# Shaping a nanobody against glutathione S-transferase

A methionine projects from a helix, with acidic side chains on one side and hydrophobic ones on the other. It marks the middle of our site on the C-terminal domain of rat glutathione S-transferase alpha-1.

Here is the target: DMKERALIDMYTEGILDLTEMIMQLVICPPDQKEAKTALAKDRTKNRYLPAFEKVLKSHGQDYLVGNRLTRVDIHLLELLLYVEEFDASLLTSFPLLKAFKSRISSLPNVKKFLQPGSQRKLPV

And our starting nanobody: EVQLVESGGGLVQPGRSLTLSCAASGFTSGVFVAGWYRQAPGKQRELVAAIARKSTNYADSVKGRFTISRDNAKNSIYLQMNSLRPEDTALYYCAAFSRDSRRLYWGQGTQVTVSS

The two are predicted to dock like this:
Amino acid sequence: DMKERALIDMYTEGILDLTEMIMQLVICPPDQKEAKTALAKDRTKNRYLPAFEKVLKSHGQDYLVGNRLTRVDIHLLELLLYVEEFDASLLTSFPLLKAFKSRISSLPNVKKFLQPGSQRKLPV
Amino acid sequence: EVQLVESGGGLVQPGRSLTLSCAASGFTSGVFVAGWYRQAPGKQRELVAAIARKSTNYADSVKGRFTISRDNAKNSIYLQMNSLRPEDTALYYCAAFSRDSRRLYWGQGTQVTVSS
Repeated sequence: DMKERALIDMYTEGILDLTEMIMQLVICPPDQKEAKTALAKDRTKNRYLPAFEKVLKSHGQDYLVGNRLTRVDIHLLELLLYVEEFDASLLTSFPLLKAFKSRISSLPNVKKFLQPGSQRKLPV
Repeated sequence: EVQLVESGGGLVQPGRSLTLSCAASGFTSGVFVAGWYRQAPGKQRELVAAIARKSTNYADSVKGRFTISRDNAKNSIYLQMNSLRPEDTALYYCAAFSRDSRRLYWGQGTQVTVSS
């Protein structure tokens, strides 16, 4: 379905943009780190997480697109895990995303991927 | 296993140019965020340039003179250093963050000496 592919692509780009914003803090000039950290937290809480929470609320389904597991769900799960490591308090206001995180991470194939030390590629 | 191997360092005269290369291997999902650091004798290691999917960042001291770039097909990161000055003399390290392992990896360093 071309509509579903377009949604998957659009959501993936948004997810990877926030992922990059958080991850680049690892390699960041010290004099810019405080400001960039504050910006990343603001964008997480006020822009990206609300948008994905709204997507889940709008259809009430277990997955982002098409009521089935797709690569964008794995990207969102990965992002939510990074957000949790970054600042777990950012997830407080997003019950559907918290439920999504638990639900997707518990799937057998995904659970194996998430094991420490795994070098397997993301399921896509 | 992830490895980062720098090359391209050497002795150059002030005002000249040098290109550093960093070959990354062992990344299953590629390099997500990478950078070049440098450490002069008696100083702390400092970030020189960083590169991600859609952005670059530079230390003020090198802005306009240095350019970081990447070749994802070769899993390589480059630092083009123009208008070199004696104060750019340092051991230069490549660093890369692996999305797969969520760890920062370092190379062994390549020496750049800028002297008349």

All the structures and binding outcomes here are computational estimates, and none has been measured. Numbering runs sequentially along each chain, not by an antibody scheme.

The nanobody's CDR1 and CDR3 loops meet that methionine, Met23. CDR2 faces the target's Glu13, Asp17 and Glu20, while the framework covers its Ile27. Each design comes from the parent sequence, meaning the best so far.

## Around the methionine

We begin with two changes, phenylalanine 32 to aspartate and arginine 99 to tyrosine. The phenylalanine rests on target Thr19, Glu20 and Met23. The arginine pairs with target Glu78, and its backbone hydrogen-bonds to Tyr82.

The design ranks slightly better, and we keep both changes. Binder Asp32 still touches the methionine, while Tyr99 lies against target Met23 and Tyr82 and hydrogen-bonds to Glu78's backbone. That packing may offset the lost salt bridge.

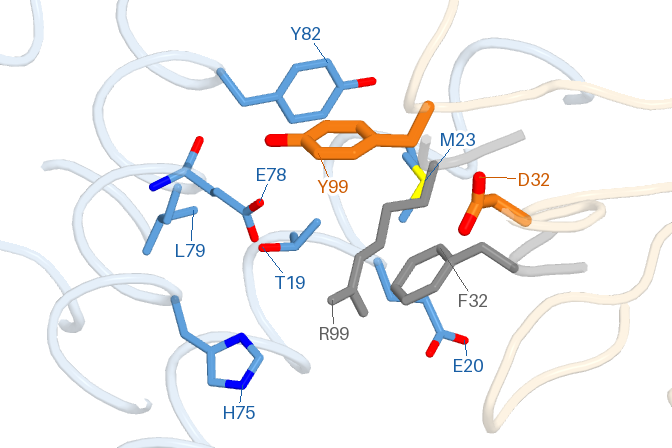
Arginine 99 to tyrosine and phenylalanine 32 to aspartate, old side chains gray and new orange, with target residues including Met23, Glu78 and Tyr82 blue. The close-ups each come from a single predicted structure, whose polar contacts are dashed; some don't hold up in repeat predictions, and the text doesn't count them.

## CDR2 and CDR3 along the helix

Next come alanine 52 to serine, lysine 54 to arginine and asparagine 57 to isoleucine. On the target, the alanine touches Glu20, the lysine forms salt bridges with Glu13 and Asp17, and the asparagine meets Pro29 and Gln32.

The predicted loss is large. No reliable binding arrangement emerges, so contacts cannot tell us why.

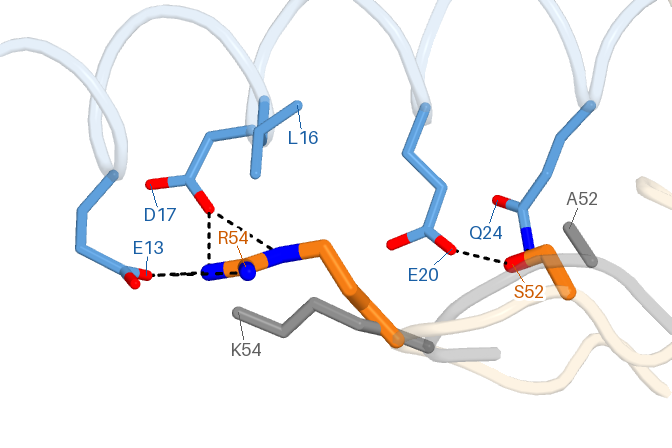
Lysine 54 to arginine and alanine 52 to serine, near target Glu13, Asp17 and Glu20.

Now take asparagine 57 to serine, phenylalanine 97 to tyrosine and tyrosine 99 to serine. The asparagine hydrogen-bonds to target Gln32, and the rings together cover target Met23, Val26 and Tyr82.

This ranks about the same, so the parent sequence stays. Binder Tyr97 preserves the phenylalanine's packing, while Ser57 keeps only target Pro29 and Ser99 only target Met23. The lost contacts may be dispensable.

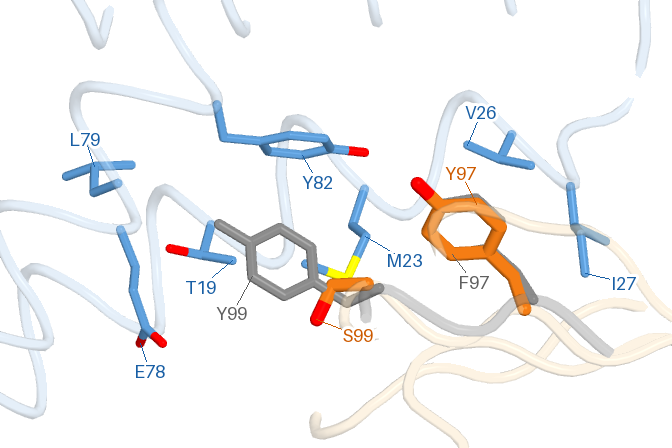
Phenylalanine 97 to tyrosine and tyrosine 99 to serine, beside target Met23, Val26 and Tyr82.

Consider alanine 52 to arginine, lysine 54 to serine and asparagine 57 to glutamine. The alanine and lysine face the target's acidic patch, and the asparagine its Pro29 and Gln32.

The calculation strongly disfavors this design and cannot place it with confidence. Crowding and lost salt bridges are both possible causes.

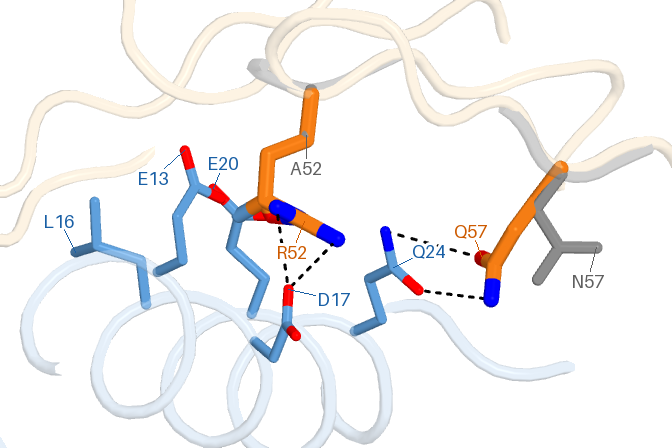
Alanine 52 to arginine and asparagine 57 to glutamine near target Asp17 and Glu20, with the old binder overlaid on the new pose.

What about lysine 54 to glutamate alone? The lysine pairs with target Glu13 and Asp17.

This is predicted to be very damaging. The nanobody sits differently, and its Glu54 finds no stable partner. The likely reason is repulsion between the new carboxylate and the acidic patch.

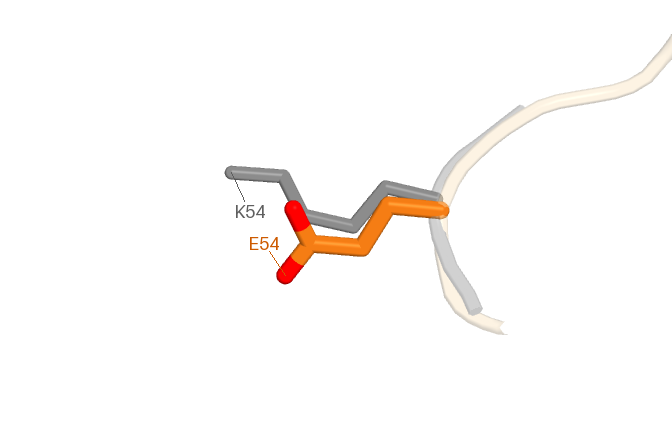
Lysine 54 to glutamate, with the old binder overlaid on the new pose and no target residue close enough to draw.

We turn to aspartate 32 to threonine, alanine 52 to lysine and asparagine 57 to leucine. The original residues touch target Met23, Glu20 and Pro29, respectively.

The design ranks far worse, again without a trustworthy pose. A lysine may not fit where the alanine sits, despite its suitable charge, though we cannot separate these changes.

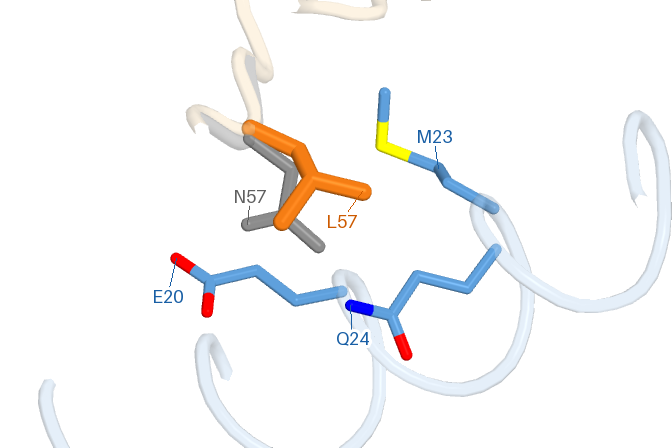
Asparagine 57 to leucine near target Glu20, Met23 and Gln24, with the old binder overlaid on the new pose.

Our next design combines serine 55 to threonine, phenylalanine 97 to tyrosine and tyrosine 99 to phenylalanine. On the target, the serine hydrogen-bonds to Glu20, the phenylalanine covers Met23 and Val26, and the tyrosine meets Met23, Tyr82 and Glu78's backbone.

Together they are expected to help, and all three enter the parent sequence. Binder Thr55 hydrogen-bonds to target Gln24 as well as Glu20. Binder Tyr97 keeps the existing packing, and Phe99 trades the backbone hydrogen bond for contact with target Thr19. Either new contact could contribute.

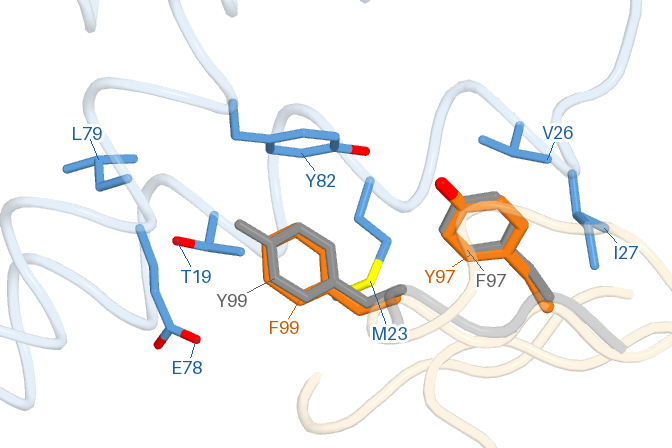
Tyrosine 99 to phenylalanine and phenylalanine 97 to tyrosine, against target Thr19, Met23, Val26 and Tyr82.

## The polar contacts of CDR2

Here is alanine 52 to serine by itself, where the methyl group rests against target Glu20.

It is predicted to be tolerated, without a gain, and we leave it behind. The serine hydrogen-bonds to target Glu20 and Gln24, but binder Thr55 loses its bond to that glutamate. The exchange probably evens out.

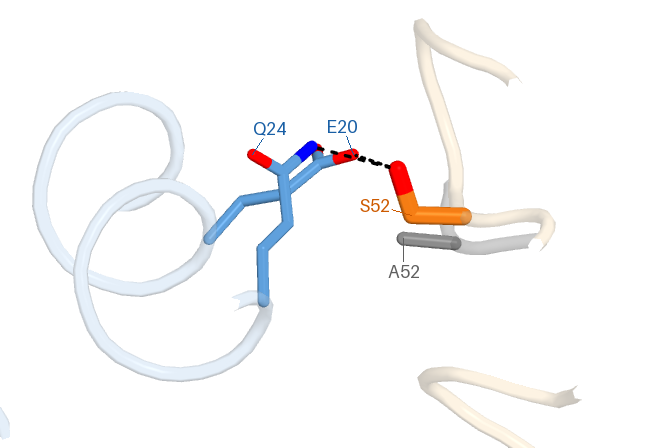
Alanine 52 to serine, beside target Glu20 and Gln24.

Then we have asparagine 57 to serine alone. The asparagine touches target Pro29 and hydrogen-bonds to Gln32.

The ranking hardly moves, so the asparagine stays. Serine retains the proline contact, and the backbone of binder Tyr58 picks up target Gln32, which may compensate.

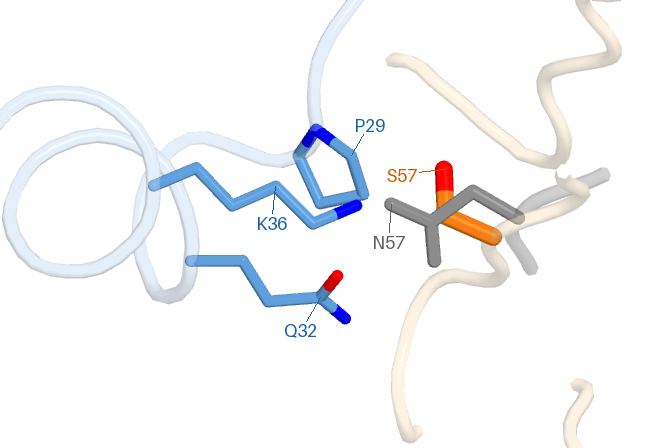
Asparagine 57 to serine, near target Pro29, Gln32 and Lys36.

Now pair alanine 52 to serine with lysine 54 to leucine. In this parent sequence, both original residues contact target Glu20, and the lysine also pairs with Asp17.

We get a large predicted loss. The nanobody shifts, putting its Ser52 by target Tyr82 and its Leu54 among target Ile74, Phe113 and Leu122. Since the serine alone is tolerated, replacing the lysine is the likelier cause.

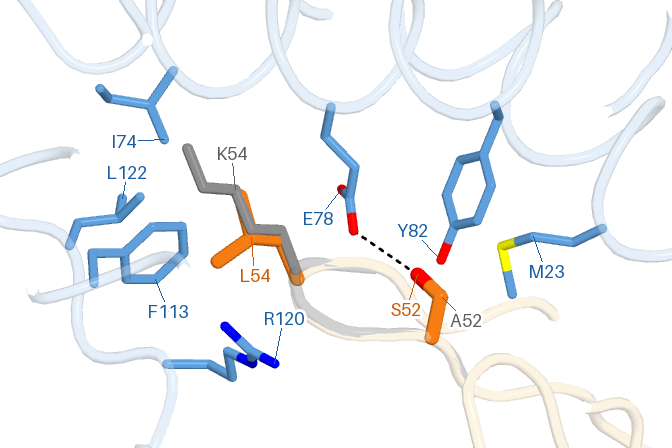
Lysine 54 to leucine and alanine 52 to serine near target Glu78, Tyr82 and Phe113, with the old binder overlaid on the new pose.

## The hydrophobic ridge

Tyrosine 97 to phenylalanine and phenylalanine 99 to arginine restore the starting CDR3. The outgoing rings cover target Thr19, Met23, Val26 and Tyr82.

The calculation has no clear preference, and the parent sequence stands. Binder Phe97 additionally reaches target Leu122 and Pro123, while Arg99 keeps only target Tyr82. This hints that binder Thr55 matters to the earlier predicted gain, although no design isolates it.

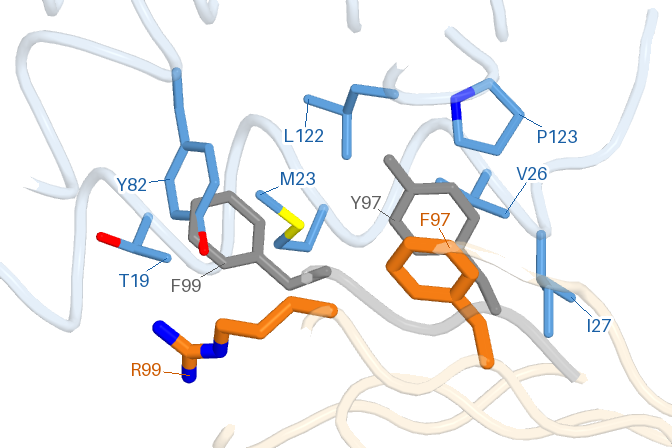
Tyrosine 97 to phenylalanine and phenylalanine 99 to arginine, with target Met23, Tyr82, Leu122 and Pro123.

Next is glycine 35 to isoleucine, in CDR1. The glycine only grazes target Ile27.

This is expected to hurt badly, and no dependable pose remains to explain it. Perhaps a branched side chain crowds the nanobody surface that receives the target's isoleucine.

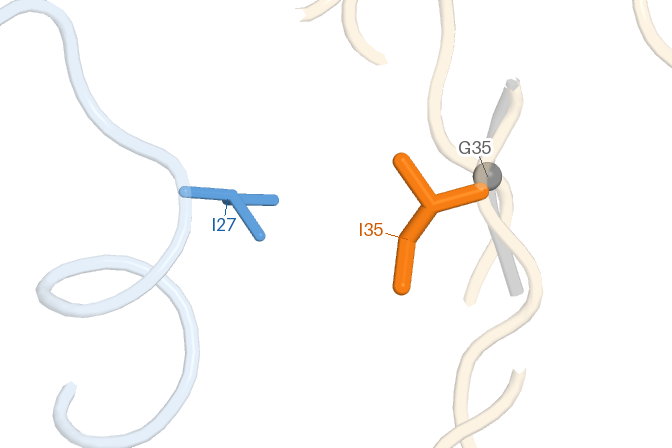
Glycine 35 to isoleucine near target Ile27, with the old binder overlaid on the new pose.

## The acidic patch and neighboring CDR1

Take arginine 53 to serine. The arginine lies against target Leu16 and forms salt bridges with Glu13, Asp17 and Glu20.

The change is heavily disfavored by the calculation, which finds no convincing placement. A short, neutral serine presumably cannot replace that network of charges.

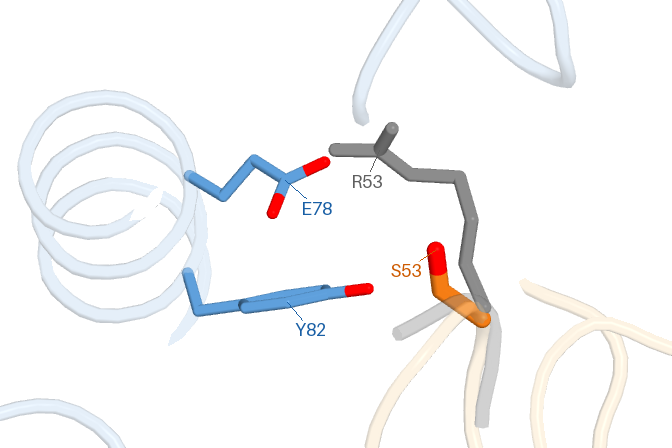
Arginine 53 to serine near target Glu78 and Tyr82, with the old binder overlaid on the new pose.

Now come aspartate 32 to tyrosine, lysine 54 to leucine and threonine 55 to serine. On the target, the aspartate touches Met23, the lysine pairs with Asp17, and the threonine hydrogen-bonds to Glu20 and Gln24.

This combination ranks much worse. Binder Tyr32 reaches target Leu122 and Val124, but Leu54 offers no salt bridge, Ser55 misses target Gln24, and binder Arg53 loses target Glu13. A weakened CDR2 network is a plausible explanation.

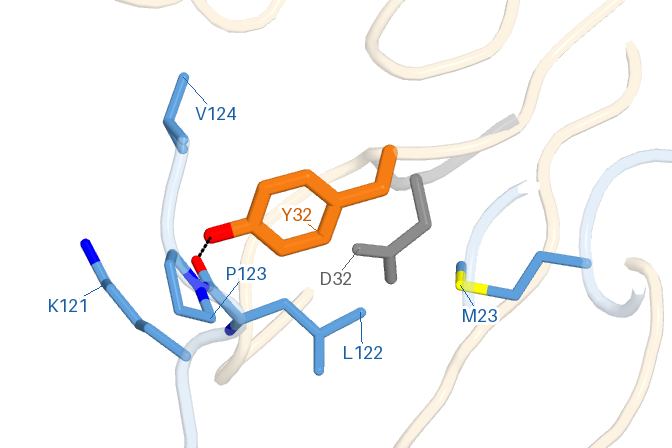
Aspartate 32 to tyrosine, with target Met23, Leu122 and Val124.

And aspartate 32 to tyrosine on its own? Again, the aspartate rests against target Met23.

This is predicted to be advantageous, and we keep it. The tyrosine only brushes target Glu20 and Met23, so its own contacts explain little. The effect may be indirect, as binder Val31 now meets target Met23 and binder Tyr97 reaches target Ile27. The preceding design's predicted loss therefore probably involves its CDR2 changes.

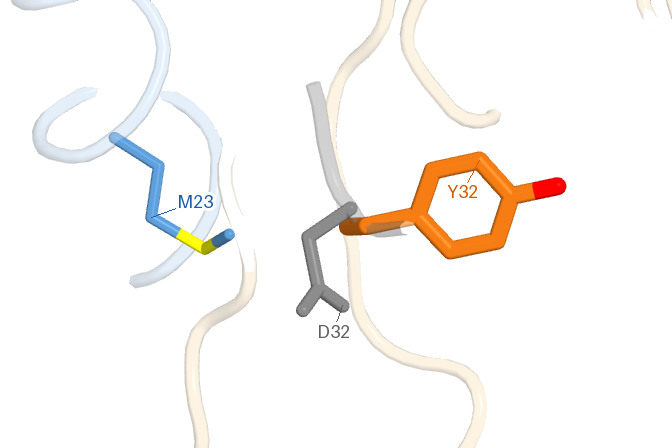
Aspartate 32 to tyrosine, beside target Met23.

## The whole interface

That design is our overall best: EVQLVESGGGLVQPGRSLTLSCAASGFTSGVYVAGWYRQAPGKQRELVAAIARKTTNYADSVKGRFTISRDNAKNSIYLQMNSLRPEDTALYYCAAYSFDSRRLYWGQGTQVTVSS

It ranks far better than the start and has a confidently modelled interface. It carries phenylalanine 32 to tyrosine, serine 55 to threonine, phenylalanine 97 to tyrosine and arginine 99 to phenylalanine.

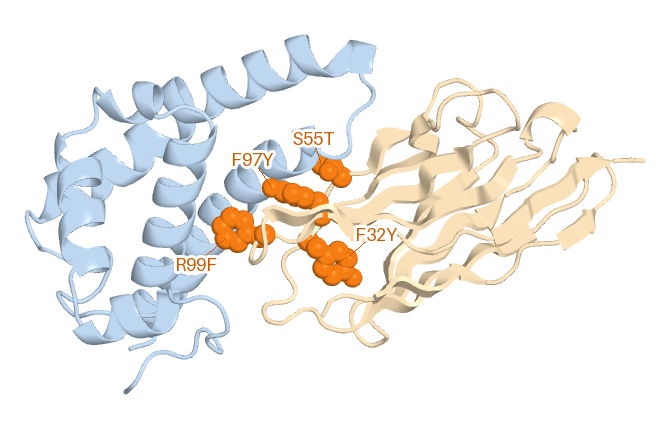
The final complex, with the target pale blue, the binder pale orange and side chains that differ from the start as orange spheres.

So what does this target want? The predictions favor long, positive side chains, binder Arg53 and Lys54, against target Glu13, Asp17 and Glu20, with binder Thr55 offering a hydroxyl to target Gln24. They also favor hydrophobic cover over target Met23, Val26 and Ile27, supplied by binder Val33, Tyr37, Leu47, Tyr97 and Leu104.

On the binder, tyrosine ranks above aspartate at position 32, position 57 accepts asparagine or serine, and position 99 seems permissive. Position 52 tolerates alanine or serine, while larger residues appear only in disfavored combinations. Above all, the predictions advise against removing the positive charge at binder position 53 or 54, or putting a bulky side chain in place of Gly35.